# Mutating a nanobody against a Capnocytophaga SprT-like protein

The surface in question is a patch of helices, strands and connecting loop on the SprT-like domain-containing protein of Capnocytophaga canimorsus.

Target: MKDTFFIRLLNDVLKRDKLEKHLKKVIAYTFEQMEKYEVDYTLFFTKSRRYKGCCFGATKKIALVLTYGRSNFYYNLADVKNTILHEIAHAVVGVRYGHRKEWQDKAREMGVTWTKKYRR

Starting nanobody: QVQLVESGGGLVQAGGSLRLACIASGRILVFGLMAWFRQAPGKEREFVAAIMLVIDKTYYGESVKGRFTISRDNAKNTVYLQMNRLKPEDTAVYFCAAGPAFTRRYPREESYDFWGQGTQVTVSS

Backbone model:
Amino acid sequence: MKDTFFIRLLNDVLKRDKLEKHLKKVIAYTFEQMEKYEVDYTLFFTKSRRYKGCCFGATKKIALVLTYGRSNFYYNLADVKNTILHEIAHAVVGVRYGHRKEWQDKAREMGVTWTKKYRR
Amino acid sequence: QVQLVESGGGLVQAGGSLRLACIASGRILVFGLMAWFRQAPGKEREFVAAIMLVIDKTYYGESVKGRFTISRDNAKNTVYLQMNRLKPEDTAVYFCAAGPAFTRRYPREESYDFWGQGTQVTVSS
């Protein structure tokens, strides 16, 4: 990811009061859930056209997409919260299980919803 | 690329105060976590303080809590460390560091991607 693009994206977010307040809620929620589930991961923000979030087990990082334009990811707090819990479930059970039964059981216990069909 | 430059170090008497500044430069504004670390001669680098810029949350090492204050000036793209009631054991090179938006691992050096060159603080008895 290029520094120039990321700088512009972050500057746009920080200049918009509604987006700044949204970002604060997202970070606070993530911290709260990481405490609850005892996940010692780093949250960082990134850009993606395909993913809302990602969990990197080897580096213990959770990426959350900082989307600009029309994704409205930050405007739909329920979707953001669900995405955060989805990634925390990966951290809890281990990323090597992907979306198999181990993840699905934990995710369901945590209240994560998903529409994609995953194999058992 | 983010470049970090520390200033404000020097010699001070025990019980005195000193304010360090960390000026970020380059195209990237500090958007996540800024921290101060210190390293005394013959010792490992130690976490001092951190500020989570987006949510304005601060964190302190136990040995400095209540005496040191981390703060920021967004207009100057600068983070400060106000050090009060200084003790000889505060003598160290102080480093500014910058990292991701949030981590529970804020006391760990590995959480930070950019580092300054350091500024010497010497507290005489």
């Amino acid at each position: 990811m290029k520094d120039t693009f990321f700088i512009r994206l972050l500057n746009d977010v920080l200049k918009r009061d509604k987006l700044e307040k949204h970002l604060k809620k997202v970070i606070a929620y993530t911290f709260e859930q990481m405490e609850k589930y005892e996940v010692d991961y780093t949250l960082f923000f990134t850009k993606s056209r395909r993913y809302k979030g990602c969990c990197f087990g080897a580096t213990k990082k959770i990426a959350l997409v900082l989307t600009y334009g029309r994704s409205n990811f930050y405007y739909n707090l329920a979707d953001v919260k669900n995405t955060i819990l989805h990634e925390i479930a990966h951290a809890v059970v281990g990323v090597r299980y992907g979306h198999r039964k181990e993840w699905q059981d934990k995710a369901r216990e945590m209240g994560v919803t998903w529409t994609k069909k995953y194999r058992r | 690329q983010v470049q970090l430059v520390e200033s404000g170090g020097g010699l001070v008497q025990a019980g005195g105060s000193l304010r360090l500044a960390c000026i970020a430069s380059g195209r990237i504004l500090v958007f996540g976590l800024m921290a101060w670390f210190r390293q005394a001669p013959g010792k490992e680098r130690e976490f001092v303080a951190a500020i989570m810029l987006v949510i304005d949350k601060t964190y302190y090492g136990e040995s400095v809590k209540g005496r040191f204050t981390i703060s920021r000036d967004n207009a100057k793209n600068t983070v400060y460390l106000q050090m009060n009631r200084l003790k000889p054991e505060d003598t160290a090179v102080y480093f500014c560091a910058a990292g991701p938006a949030f981590t529970r691992r804020y006391p760990r050096e590995e959480s930070y991607d950019f580092w300054g060159q350091g500024t010497q603080v010497t507290v005489s008895s």

All structures and binding effects here are computed rather than measured, so they may be mistaken. Numbering runs sequentially along each chain, without an antibody scheme. Each round mutates the parent sequence, meaning the best design so far.

## Round 1: proline in place of Glu109

The starting nanobody cannot be placed reliably on the target, so its CDR3 residue Glu109 has no known contacts. Proline leaves predicted binding about the same and is not kept. It finds no lasting partner, which may explain the indifference.

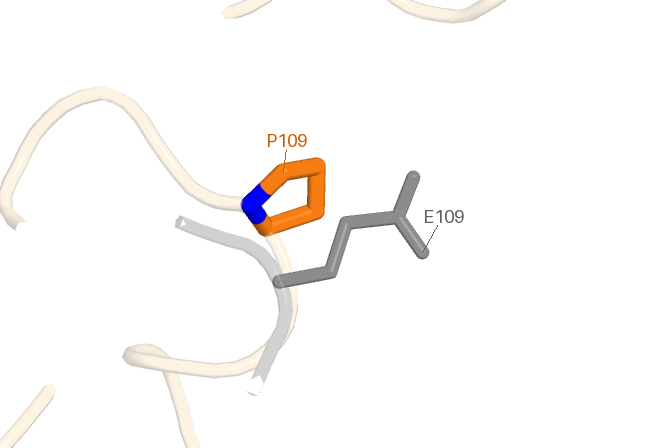
Proline (orange) in place of Glu109 (gray), with target residues, otherwise blue, too distant to draw. The close-ups each come from a single predicted structure, whose polar contacts are dashed; only those that persist from model to model count as bonds in the text.

## Round 2: glutamate in place of Ala101

Ala101, also in CDR3, likewise has no assignable contacts. The glutamate variant is a better predicted binder and becomes the parent sequence. Glu101 rests against target Thr42 and forms a salt bridge with Lys61, a charge pairing that probably helps locate the loop.

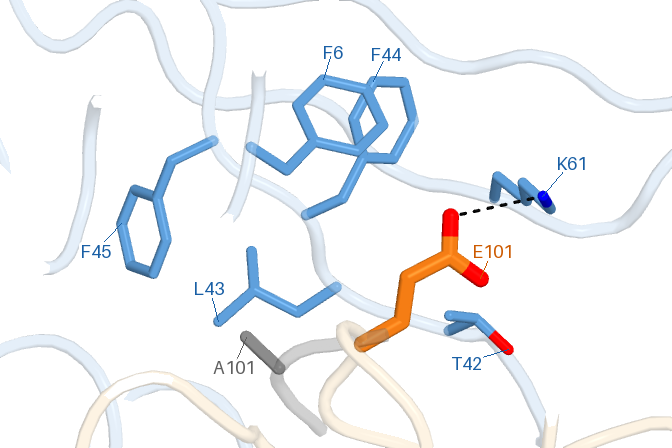
Glutamate in place of Ala101, with target Thr42, Phe44 and Lys61.

## Round 3: phenylalanine in place of Met52

Met52 in CDR2 lies against target Phe31. Phenylalanine is predicted to impair binding, so methionine stays. The nanobody no longer settles convincingly, perhaps because a rigid ring cannot fit where a flexible chain does.

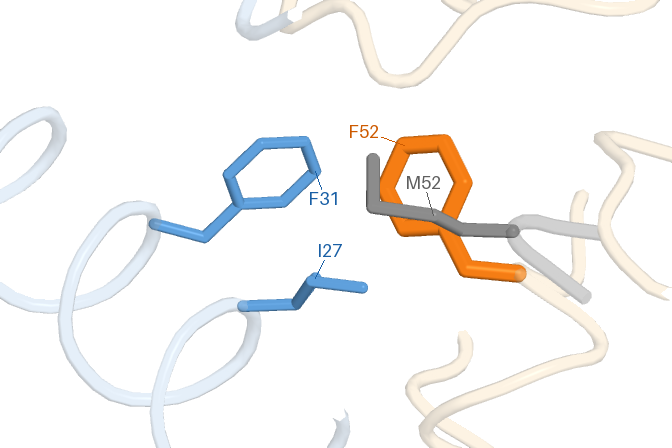
Phenylalanine in place of Met52, with target Ile27 and Phe31.

## Round 4: isoleucine in place of Leu29

Leu29 in CDR1 only grazes target Leu14 and Glu20. Predicted binding is essentially unchanged with isoleucine, and the parent sequence stands. The isomer brushes the same residues, apparently adding little.

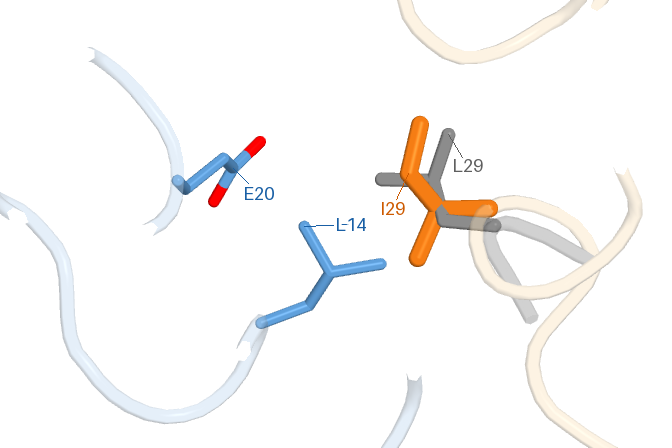
Isoleucine in place of Leu29, with target Leu14 and Glu20.

## Round 5: arginine in place of Phe102, tyrosine in place of Arg104

In CDR3, Phe102 sits among target Leu10, Ile27, Phe31 and Phe45, with a backbone-to-backbone hydrogen bond to Leu43. Binder Arg104 touches target Phe31 and hydrogen-bonds to the Val39 backbone. Together the mutations give a comparable predicted binder, and neither is kept.

Arg102 retains the backbone bond but trades the hydrophobic cluster for target Phe44 and a salt bridge with Asp3. Tyr104 spreads over target Phe31, Met34, Glu35 and Val39. Gains and losses may cancel.

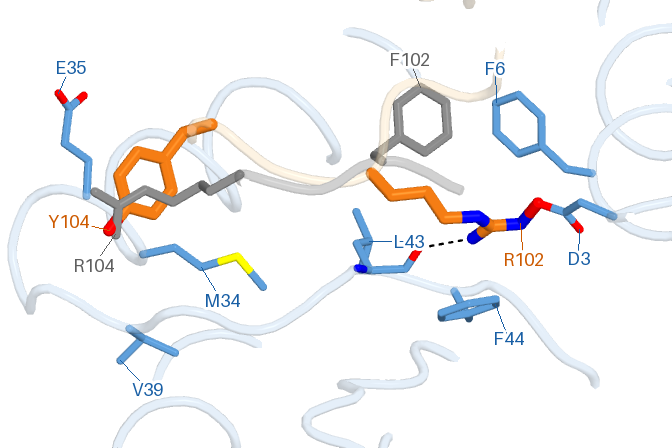
Arginine in place of Phe102 and tyrosine in place of Arg104, with target Asp3, Met34, Glu35 and Phe44.

## Round 6: leucine in place of Val54

Val54 in CDR2 meets Lys24 and Ile27 on a target helix. With leucine, the nanobody is predicted to bind far more tightly, and the mutation is carried forward. Leu54 keeps both contacts and adds target Leu23, suggesting that its extra reach fills hydrophobic space.

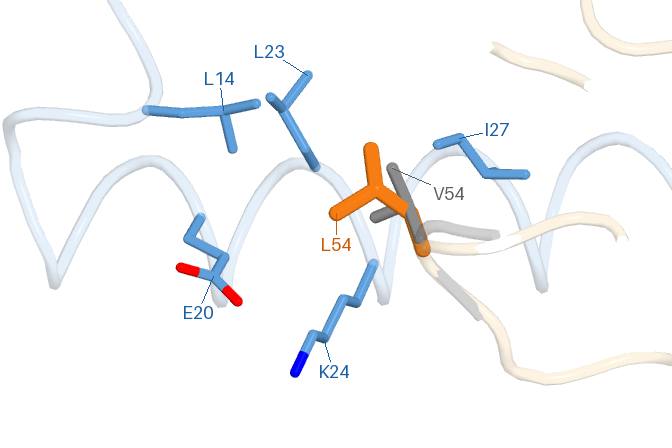
Leucine in place of Val54, with target Leu23, Lys24 and Ile27.

## Round 7: leucine in place of Phe31, isoleucine in place of Met52

The binder's own Phe31, in CDR1, touches target Ile7, while Met52 touches target Phe31. This pair makes a much poorer predicted binder and is dropped. Both replacements keep those partners, but hydrogen bonds to target Asn11 and Thr42 disappear elsewhere. Altered side-chain shapes may displace the loops, though neither mutation can be singled out.

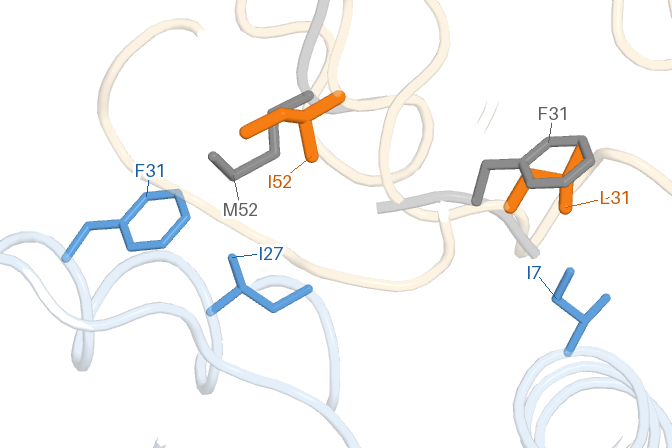
Leucine in place of binder Phe31 and isoleucine in place of Met52, with target Ile7, Ile27 and Phe31.

## Round 8: serine in place of both Arg27 and Glu101

Arg27 in CDR1 hydrogen-bonds to target Asn11, including its backbone. Glu101 now lies against target Thr42 and Phe44 while pairing with Lys61. The two serines are predicted to impair binding severely and are discarded. Ser27 makes no persistent contact and Ser101 merely skims target Thr42, so both seem too short.

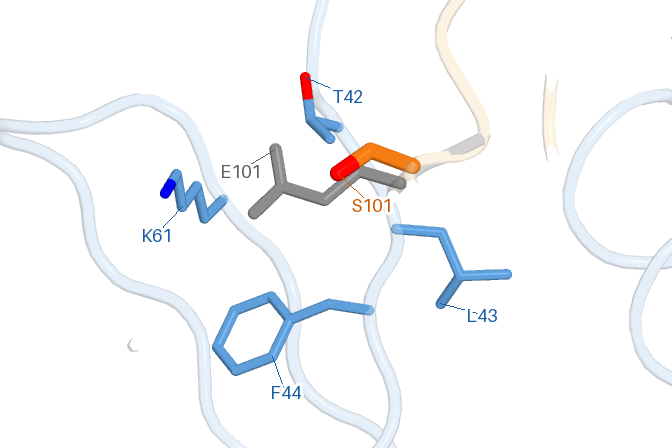
Serine in place of Glu101, with target Thr42, Phe44 and Lys61.

## Round 9: isoleucine in place of Arg27, arginine in place of Leu54

Arg27 bonds to target Asn11, and Leu54 covers target Leu23, Lys24 and Ile27. The double mutant is predicted to bind far more weakly and is set aside. No dependable arrangement emerges. Lost hydrogen bonds, or a positive charge beside target Lys24, could be responsible.

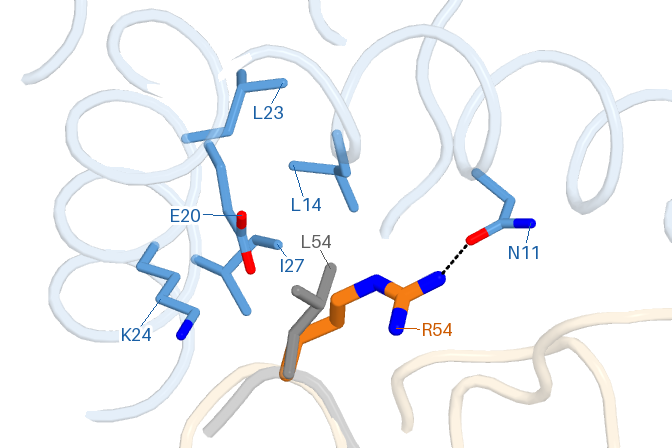
Arginine in place of Leu54, with target Leu23, Lys24 and Ile27.

## Round 10: serine in place of Arg104

Arg104 leans on target Phe31 and hydrogen-bonds to the backbones of that residue and Val39. Serine yields a poorer predicted binder, so arginine remains. Ser104 touches target Asp40 and makes a backbone bond with Tyr41. New salt bridges form elsewhere, but apparently do not repay the lost arginine contacts and the loosened hold on target Asn11 and Ile27.

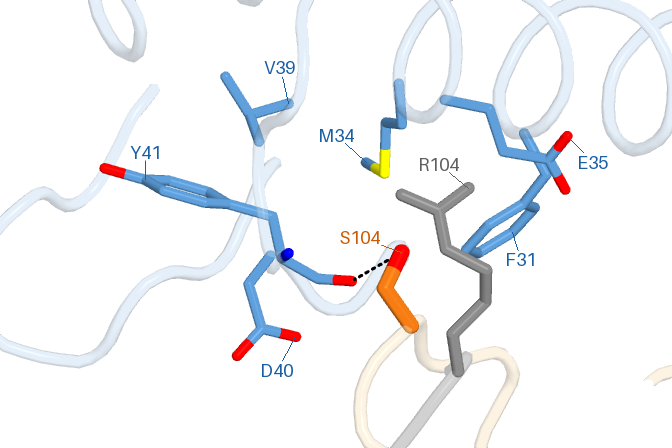
Serine in place of Arg104, with target Phe31, Val39, Asp40 and Tyr41.

## Round 11: tryptophan in place of Phe102

Phe102 nestles among target Leu10, Ile27, Phe31, Leu43 and Phe45. Tryptophan is predicted to impair binding and is not adopted. It preserves the backbone bond and most of the packing, except against target Leu43. The larger ring may fit less comfortably.

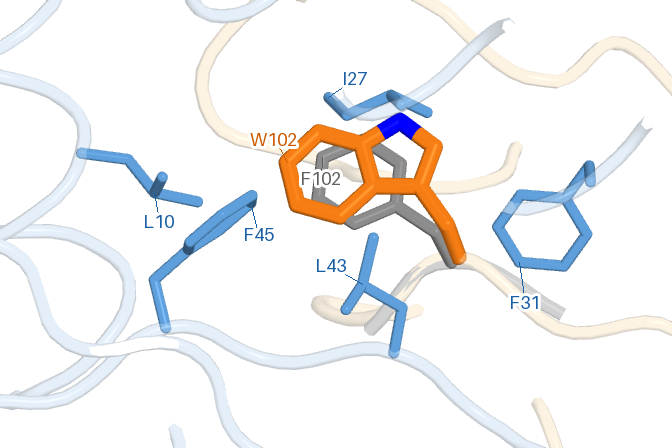
Tryptophan in place of Phe102, with target Leu10, Ile27, Phe31, Leu43 and Phe45.

## Round 12: leucine in place of Arg27

Here Arg27, the partner of target Asn11, changes alone. The variant is predicted to bind more weakly, leaving the parent sequence unchanged. Leu27 touches target Ile7 instead, the nanobody shifts, and its Phe102 leaves target Leu10. Leucine's side chain cannot hydrogen-bond, which suggests that arginine's bonds help align the interface.

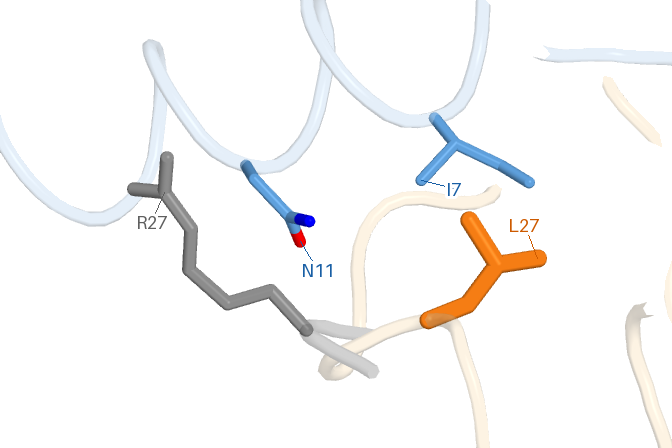
Leucine in place of Arg27, with target Ile7 and Asn11 and the old binder overlaid on the new pose.

## Round 13: isoleucine in place of Phe102

Phe102 again starts in its hydrophobic cluster, between the target's helices and strand. Isoleucine makes a far poorer predicted binder and is rejected. It keeps the backbone bond but misses target Leu10, while contacts with target Asn11, Lys24 and Phe44 lapse elsewhere. Shape seems to matter beyond hydrophobicity alone.

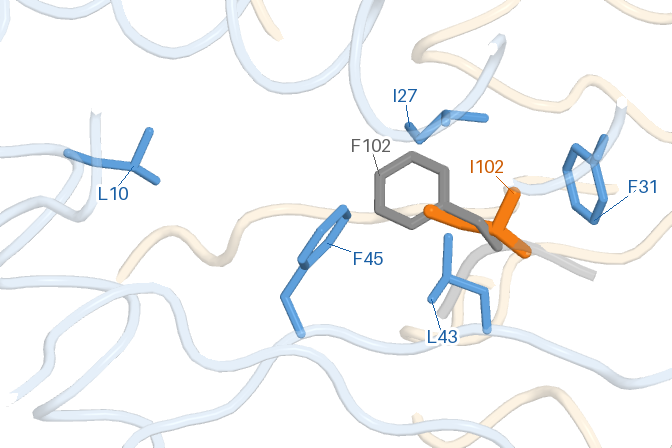
Isoleucine in place of Phe102, with target Leu10, Ile27, Phe31 and Phe45.

## Round 14: isoleucine in place of Leu29, valine in place of Pro100

Leu29 brushes target Leu14 and Glu20, and Pro100 in CDR3 scarcely reaches target Phe6. The combination is predicted to improve binding, and both mutations enter the parent sequence.

Ile29 settles against target Leu14, Val100 meets target Asp3 and Ile7, and Glu101 gains a salt bridge with target Lys2. Valine is the likelier contributor, since isoleucine alone is neutral in round 4, although that is on an earlier parent sequence.

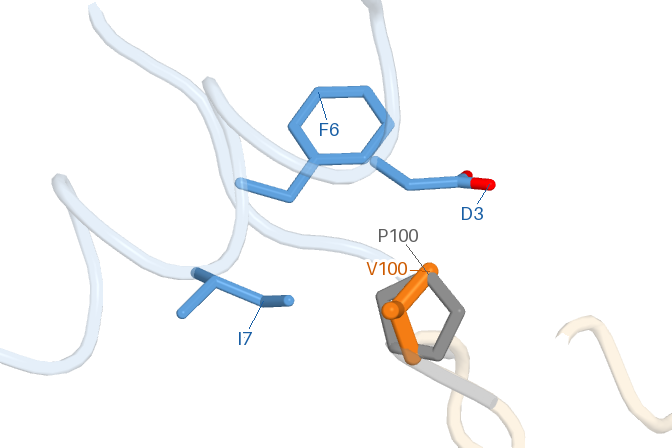
Valine in place of Pro100, with target Asp3, Phe6 and Ile7.

## Round 15: tyrosine in place of Val100

Val100 rests on target Asp3 and Ile7. With tyrosine, the design is predicted to bind much more weakly, so valine stays. Tyr100 touches the same pair, but binder Asp113 and Phe114 lose their contacts there. The bulky ring probably holds them away from the helix.

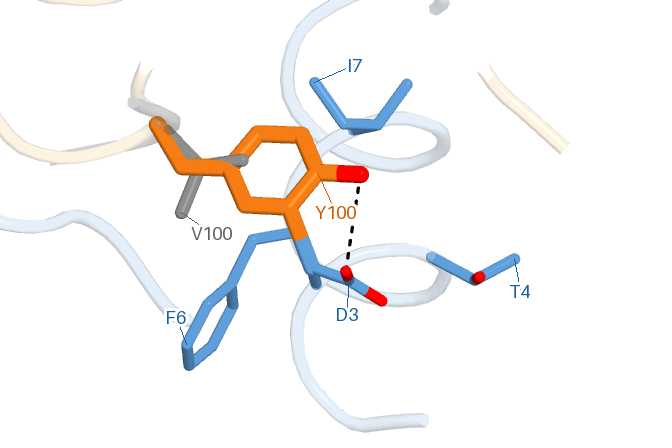
Tyrosine in place of Val100, with target Asp3, Thr4, Phe6 and Ile7.

## Round 16: isoleucine in place of Met52, tyrosine in place of Val100

Met52 contacts target Phe31, and Val100 contacts target Asp3 and Ile7. The result is a poorer predicted binder, and neither mutation is retained. Ile52 keeps its partner, Tyr100 keeps only target Ile7, and binder Asp113 and Phe114 disengage again. The penalty is smaller than for tyrosine alone, so tyrosine is the likely cause.

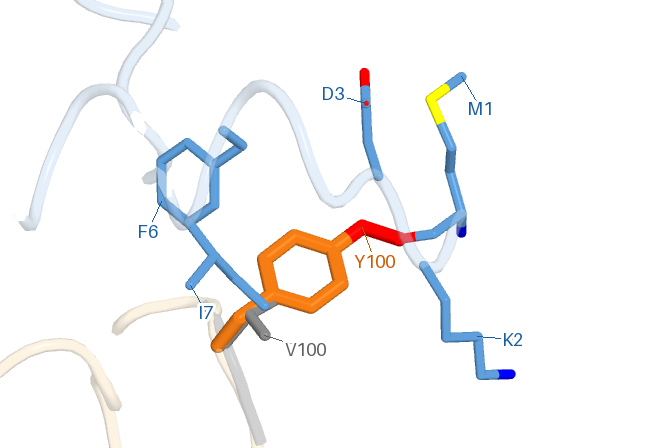
Tyrosine in place of Val100, with target Lys2, Asp3, Phe6 and Ile7.

## Round 17: threonine in place of Gly99

Gly99 in CDR3 has no consistent target contact. Threonine is predicted to impair binding greatly and is dropped. It makes no lasting contact either, and binder Glu101 loses target Phe44. The contacts hardly explain so large an effect, but glycine may permit a loop shape that threonine resists.

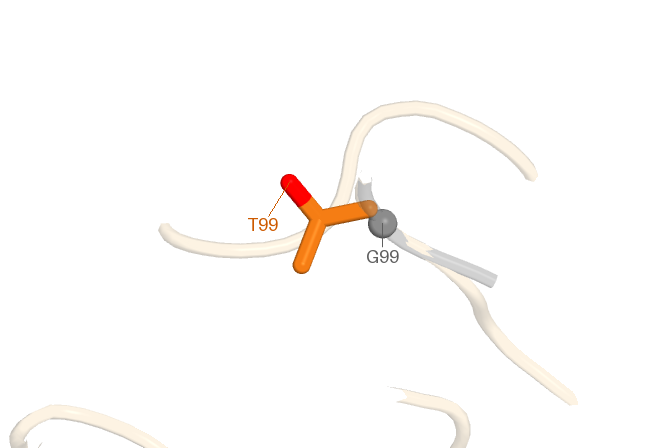
Threonine in place of Gly99, with no target residue near enough to draw.

## The resulting nanobody

The best design comes from round 14 and carries Ile29, Leu54, Val100 and Glu101. It is a far better predicted binder than the start, though its interface is modelled with only moderate confidence.

Final sequence: QVQLVESGGGLVQAGGSLRLACIASGRIIVFGLMAWFRQAPGKEREFVAAIMLLIDKTYYGESVKGRFTISRDNAKNTVYLQMNRLKPEDTAVYFCAAGVEFTRRYPREESYDFWGQGTQVTVSS

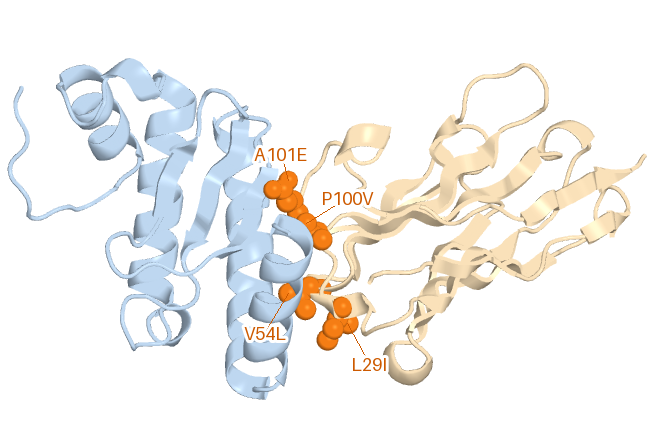
The final complex, with the target pale blue, the binder pale orange and the mutated side chains as orange spheres.

## What this target wants

The predictions favor well-fitted hydrophobic side chains on the target's helices. Binder position 54 suits leucine, which reaches target Leu14, Leu23, Lys24 and Ile27. Position 102 suits phenylalanine, against target Ile27, Phe31, Leu43 and Phe45, with its backbone bonded to the strand. A compact valine at 100, alongside isoleucine at 29, adds packing on target Asp3, Ile7 and Leu14.

Around these, the predictions favor long polar side chains: glutamate at 101 for target Lys2 and Lys61, arginine at 27 for target Asn11, and arginine at 104 along target Phe31.

They argue against phenylalanine at binder position 52, tyrosine at 100, tryptophan or isoleucine at 102, leucine at 27 and serine at 104. They also favor keeping Gly99, where threonine is costly even without a steady target contact.